The starting design was a 94-residue minibinder with two helices and a set of strands, and it had no reliably predicted way of sitting on its target, a polymerase beta nucleotidyltransferase domain-containing protein from Candidatus Melainabacteria bacterium GWF2_37_15. All structures here were computer models, and all effects on binding were predicted from them rather than measured.

Target sequence: MTAKAEKIAEELRNSLKEREDFEGLYLYGSQAKGTQHEDSDIDIAGVFIQDVSYDREITLKVYDIDLKHDIVIDFQRVTKEQLIQNPVYFNEIKKGKYYGR

Starting binder: NLAKLRRLLRRAIHKILRAIRKAKEIIEEEEEEEEEEFEETATFEDGDMSTTASVRKDDDNDLYISLSYRDDDDDVTVEITEDDAIDIWNALEN

The first candidate made two mutations in the binder's first helix, H14->F and L17->D, where neither residue yet had identifiable partners. It came out behind the starting design in the prediction. Its placement was also uncertain, so contacts could not explain the loss.

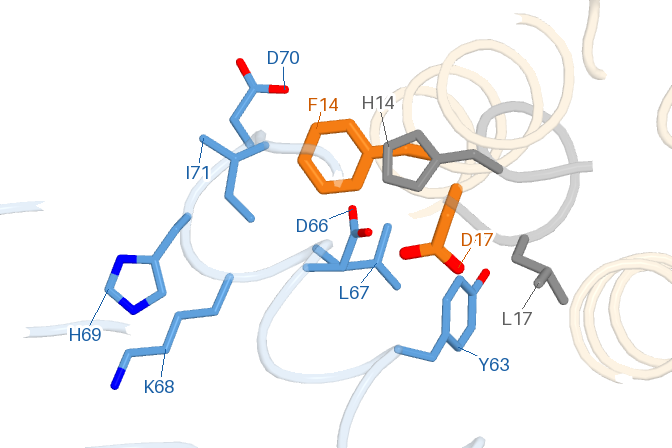
H14->F and L17->D near target Y63, D66 and L67, with old side chains in gray, new ones in orange and target residues in blue. Dashes in these pictures mark polar contacts in a single prediction; the text counts only contacts that most of the models share.

Candidate 2 combined R21->Y in the first helix with I86->R and E93->W in the second, again with no established contacts to replace. The calculation disfavored it. No clear pose emerged, and the starting design remained the incumbent, the best so far.

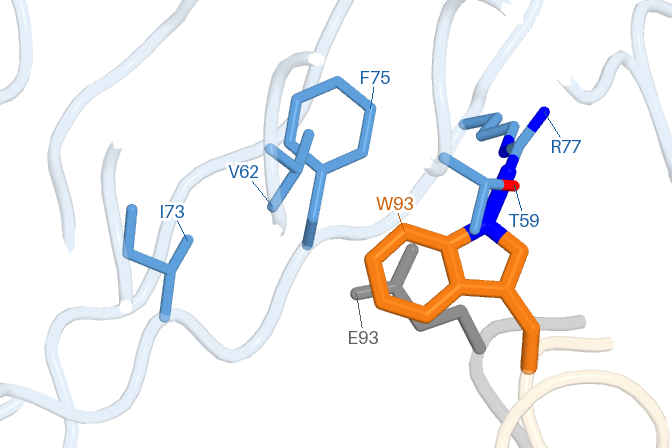
E93->W near target T59, F75 and R77.

Candidate 3 tried I20->F, W89->N and A91->F on the same unplaced binder. Predicted affinity increased greatly, and all three mutations were carried forward. The binder now had a defined pose, with N89 resting against target T59 and hydrogen bonding to target Y63, while neither phenylalanine touched the target consistently. Trading a bulky tryptophan for a small amide may have let the second helix settle, though no mutation was tested alone.

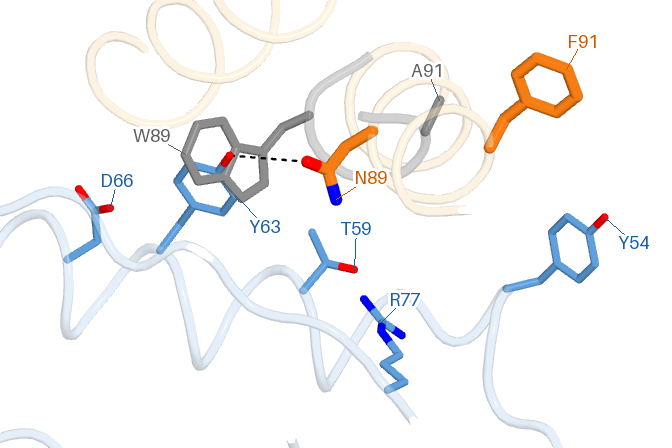
W89->N and A91->F with target Y54, T59, Y63 and R77.

Candidate 4, L17->R, replaced a leucine that lay against target Y63 in the new incumbent. It was strongly disfavored by the calculation. The pose became uncertain, probably because a charged group fitted poorly where a hydrophobic side chain had covered the aromatic ring.

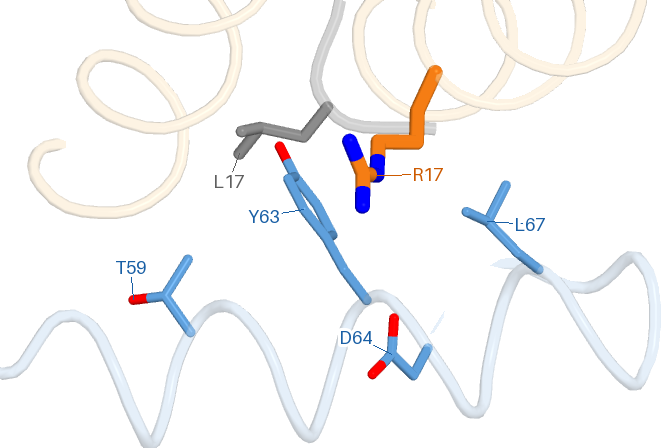
L17->R near target T59, Y63, D64 and L67.

Candidate 5 paired K15->Q in the binder's first helix with Y64->D in its third strand, both sites without lasting target contacts. The pair was predicted to improve binding, making this the incumbent. Neither new residue engaged the target steadily, so direct contacts did not account for the gain.

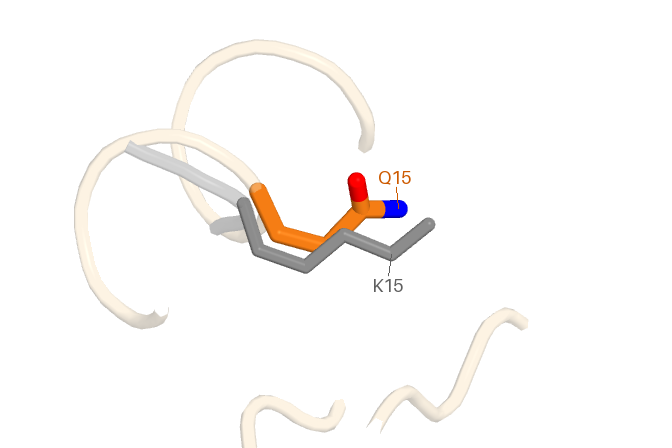
K15->Q, with no target residue close enough to draw.

In candidate 6, F20->I replaced a ring that grazed target L60, and L63->I altered a binder strand residue with no regular partner. Predicted affinity was essentially unchanged, and the incumbent stayed. Neither isoleucine held a target contact, and binder R21 stopped leaning on target L60, suggesting that these particular contacts with L60 mattered little.

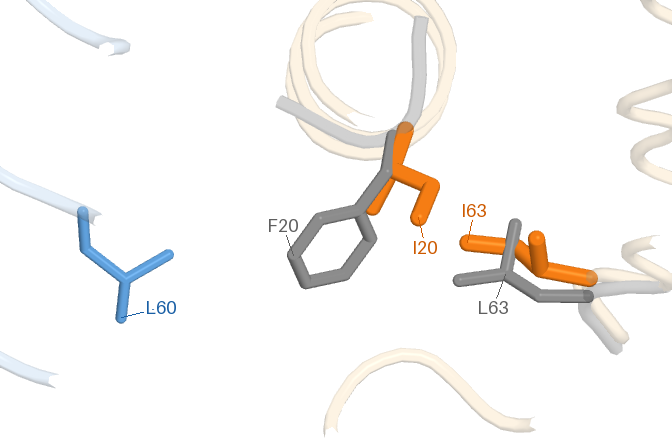
F20->I and L63->I, shown with target L60.

Candidate 7 carried L17->H, D83->N and I86->L. Binder L17 had covered target Y63, D83 had lain against target R56 in a salt bridge, and I86 had nestled among target R56, T59 and L60. The candidate fell far behind in the prediction and had no dependable pose. Lost charge pairing and disturbed hydrophobic packing were both plausible causes.

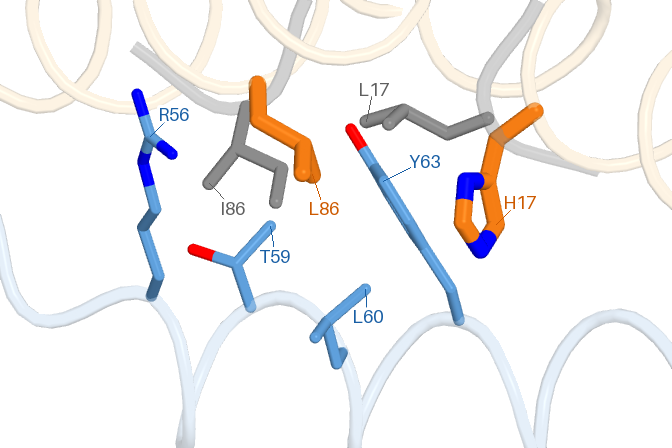
I86->L and L17->H near target R56, T59, L60 and Y63.

Candidate 8 joined R18->N to I86->T. Binder R18 had stretched across target Y63 and L67 to form salt bridges with target D66 and D70, while I86 sat by target R56, T59 and L60. Predicted affinity decreased sharply, and the binder could no longer be placed reliably. Asparagine lacks arginine's reach and charge, and threonine offers less hydrophobic surface than isoleucine, so either could have been responsible.

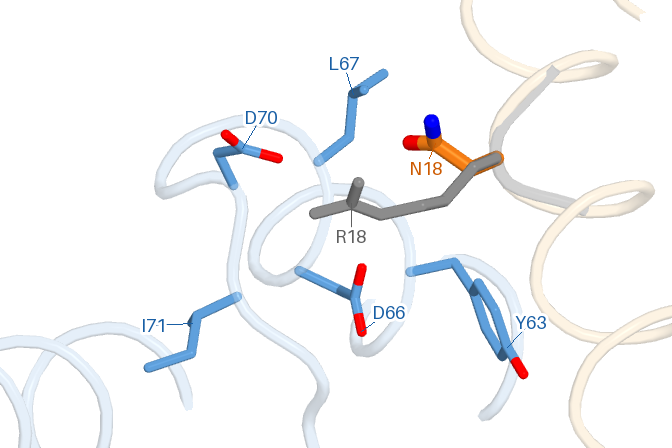
R18->N laid onto the earlier design's pose, near target Y63, D66, L67 and D70.

Candidate 9 used K22->A to trim a lysine lying against target L67, and I86->L to reshape the contact with target R56, T59 and L60. Together they were expected to reduce affinity greatly. No settled pose remained. Leucine branches differently from isoleucine, which might matter in a snug site, but the shortened lysine could also have contributed.

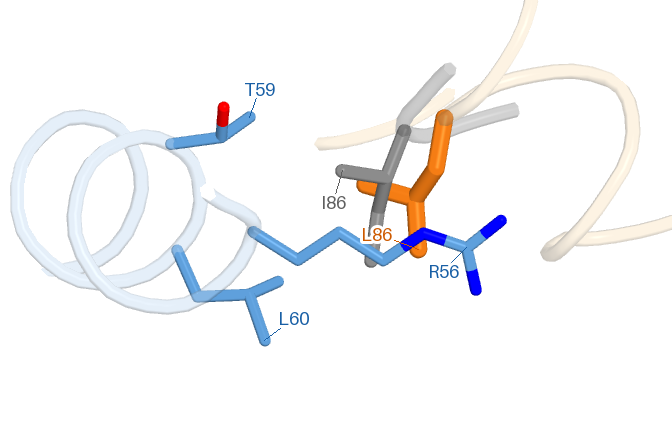
I86->L beside target R56, T59 and L60.

Candidate 10 changed only that lysine next to target L67, with K22->L. It came out behind in the prediction. The leucine merely brushed L67, suggesting that lysine's long, flexible chain reached a surface that a shorter, branched one could not cover.

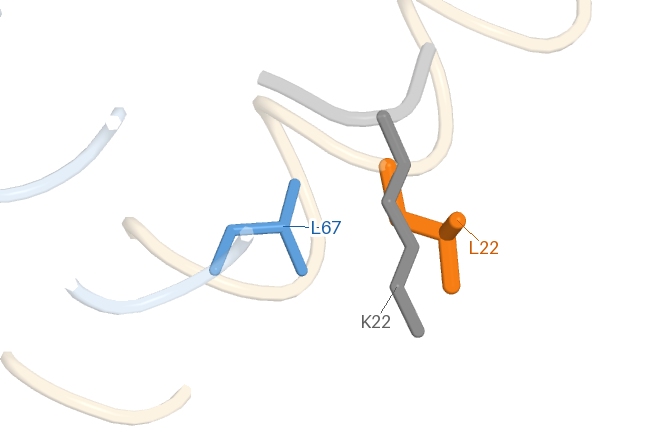
K22->L beside target L67.

Candidate 11, R21->D, reversed the charge of a residue that touched target L60 and formed a salt bridge with target D64. This was predicted to impair binding severely. The binder adopted a different pose, with D21 pairing with target R56. An acid facing the target's D64 probably made the original arrangement unfavorable, and the new salt bridge apparently did not compensate.

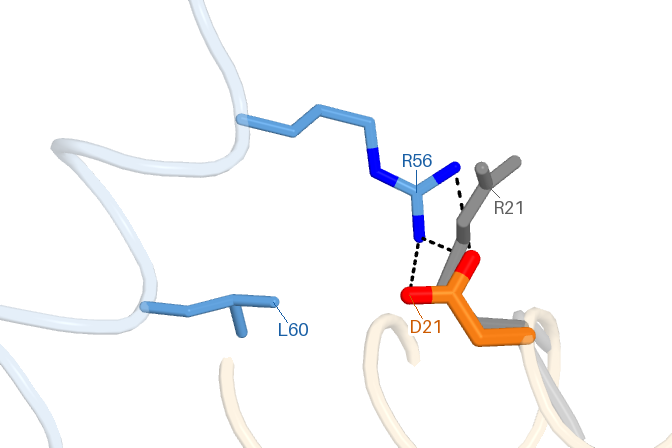
R21->D near target R56 and L60, with the old binder laid onto the new pose.

Candidate 12 combined D87->E, at a salt bridge to target R56, with N94->S, at the binder's tip where there was no persistent contact. Predicted affinity decreased. Neither new residue held on to the target. Glutamate kept the charge, but its extra carbon may have misplaced it, although the serine's effect was not separated out.

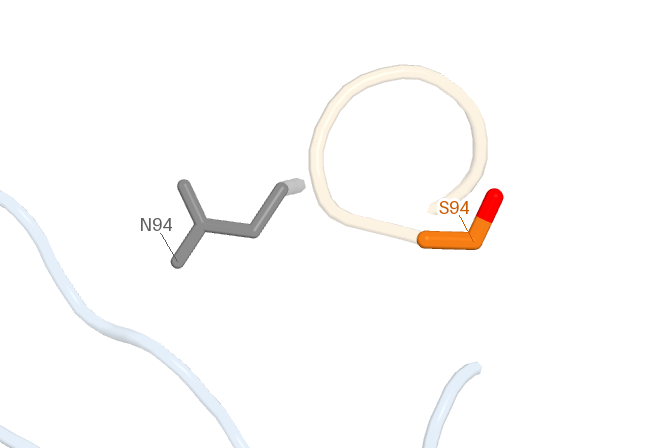
N94->S, with the old binder laid onto the new pose and no target residue near enough to show.

Candidate 13 brought together R10->K, L63->I and N89->F. Binder R10 had a salt bridge to target D74, L63 had no steady partner, and N89 both touched and hydrogen bonded to target Y63. The calculation strongly disfavored the set, and the pose became unclear. Since L63->I had appeared in a neutral candidate, suspicion fell on the shorter lysine and on phenylalanine, which cannot supply asparagine's hydrogen bond.

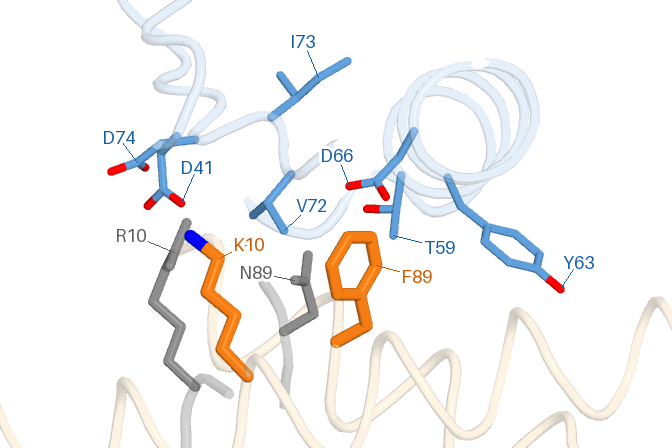
N89->F and R10->K near target T59, Y63 and D74.

Candidate 14 was N90->H. This asparagine had hydrogen bonded to the target backbone at S53 and D55, as well as to target T59 and R77. Predicted affinity dropped steeply, and no reliable placement survived. A compact amide can donate and accept several hydrogen bonds at once, in a geometry that histidine's ring probably could not copy.

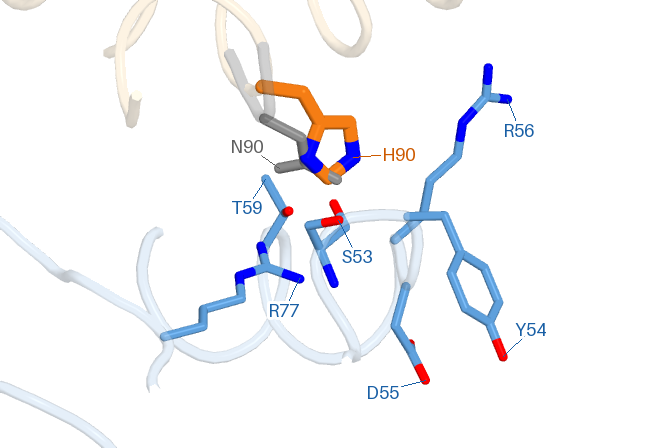
N90->H among target S53, D55, T59 and R77.

Candidate 15, H14->V, replaced a histidine that sat against target Y63, D66 and V72 and hydrogen bonded to D66. It finished far behind in the prediction, without a defined pose. Valine is shorter and has no polar side-chain group, so it likely sacrificed both packing and the hydrogen bond.

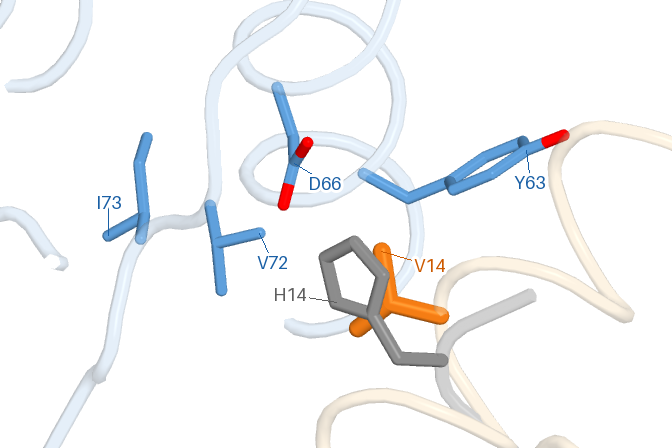
H14->V near target Y63, D66 and V72.

Candidate 16 introduced R21->W, D83->Y and I86->Q. The first two sites had supplied salt bridges to target D64 and R56 respectively, and the third had fitted against target R56, T59 and L60. The trio was expected to reduce affinity substantially. The binder lost its clear position, plausibly because two charge pairs and a hydrophobic side chain went at once.

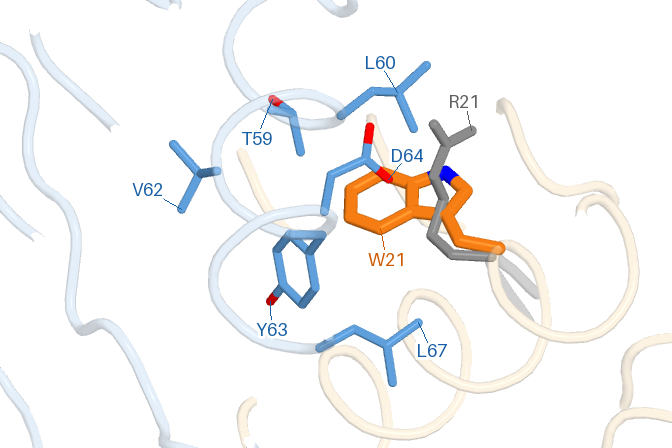
R21->W laid onto the earlier design's pose, near target L60, Y63 and D64.

Candidate 17 made F20->I, R21->Q and E93->V, changing a light contact with target L60 and salt bridges to target D64 and R77, respectively. It was heavily disfavored by the calculation and had no trustworthy pose. F20->I had been tolerated in candidate 6, so the missing charges were the likelier cause.

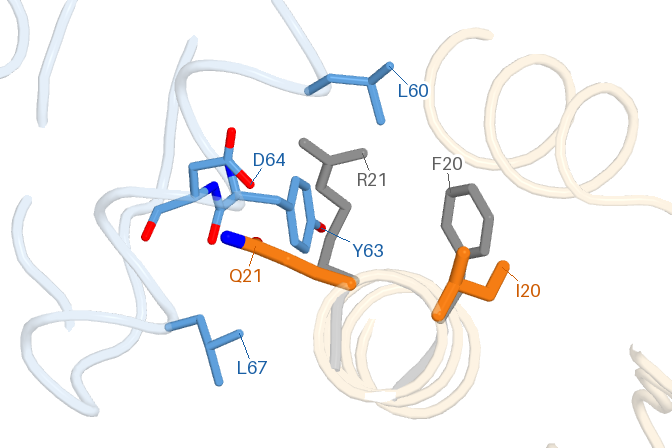
R21->Q and F20->I laid onto the earlier design's pose, near target L60 and D64.

Candidate 18, E28->A, altered a glutamate in the binder's first helix that made no sustained target contact. It came out ahead in the prediction and became the incumbent. The alanine made no such contact either, leaving the gain unexplained by the interface, though its preference for helices may have helped.

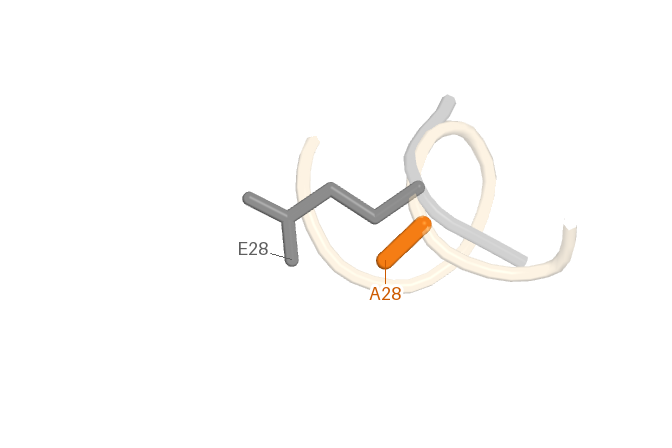
E28->A, with no target residue within drawing range.

Candidate 19 combined F20->M, E25->D and N90->Y. In the incumbent, F20 now rested on target L60, E25 skimmed target L67, and N90 kept its hydrogen bonds to target S53, D55, T59 and R77. The combination was predicted to impair binding greatly, and its pose was unresolved. As with N90->H, a ring probably disrupted that network, though the other mutations may have added to the loss.

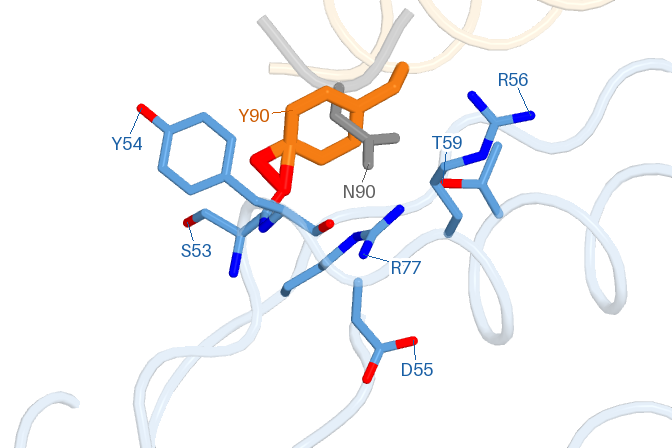
N90->Y among target S53, D55, T59 and R77.

The best design overall was candidate 18, carrying K15->Q, I20->F, E28->A, Y64->D, W89->N and A91->F. It stood far ahead of the start in the prediction and had a confidently modelled interface.

Final binder: NLAKLRRLLRRAIHQILRAFRKAKEIIAEEEEEEEEEFEETATFEDGDMSTTASVRKDDDNDLDISLSYRDDDDDVTVEITEDDAIDINNFLEN

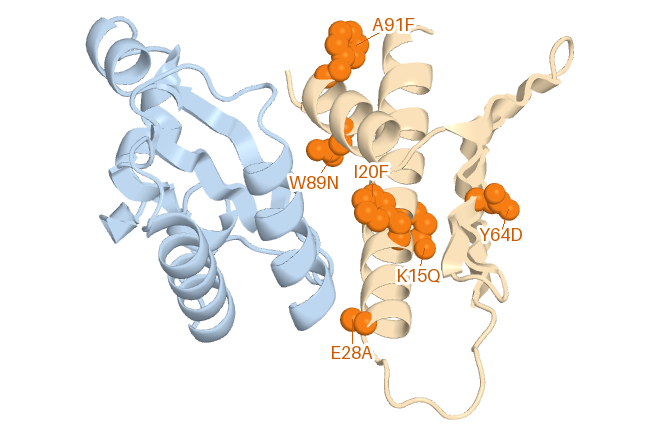
The final complex, with the target in pale blue, the binder in pale orange and side chains that differ from the start as orange spheres.

Against this target, the predictions favored two binder helices covering the target's helical face at T59, L60, Y63 and L67, with matching charges around it. On the binder's first helix, single mutations supported a hydrogen-bonding histidine at 14 for target D66, a hydrophobic leucine at 17 for target Y63, a positive arginine at 21 for target D64 and, less strongly, a long lysine at 22 for target L67. On the second helix, they supported a compact asparagine at 90 to bond with the target's loop backbone, T59 and R77.

Evidence from combined mutations was less certain. It pointed to isoleucine at binder position 86, a small polar asparagine at 89, arginines at 10 and 18 facing target D74 and D66/D70, aspartates at 83 and 87 facing target R56, and glutamate at 93 facing target R77. The predictions argued against a charge at binder position 17, an acid at 21, valine at 14, rings at 89 or 90, and removing the surrounding salt bridges. Even conservative swaps such as I86->L and D87->E appeared only in disfavored candidates, suggesting that side-chain shape and reach mattered alongside chemical class.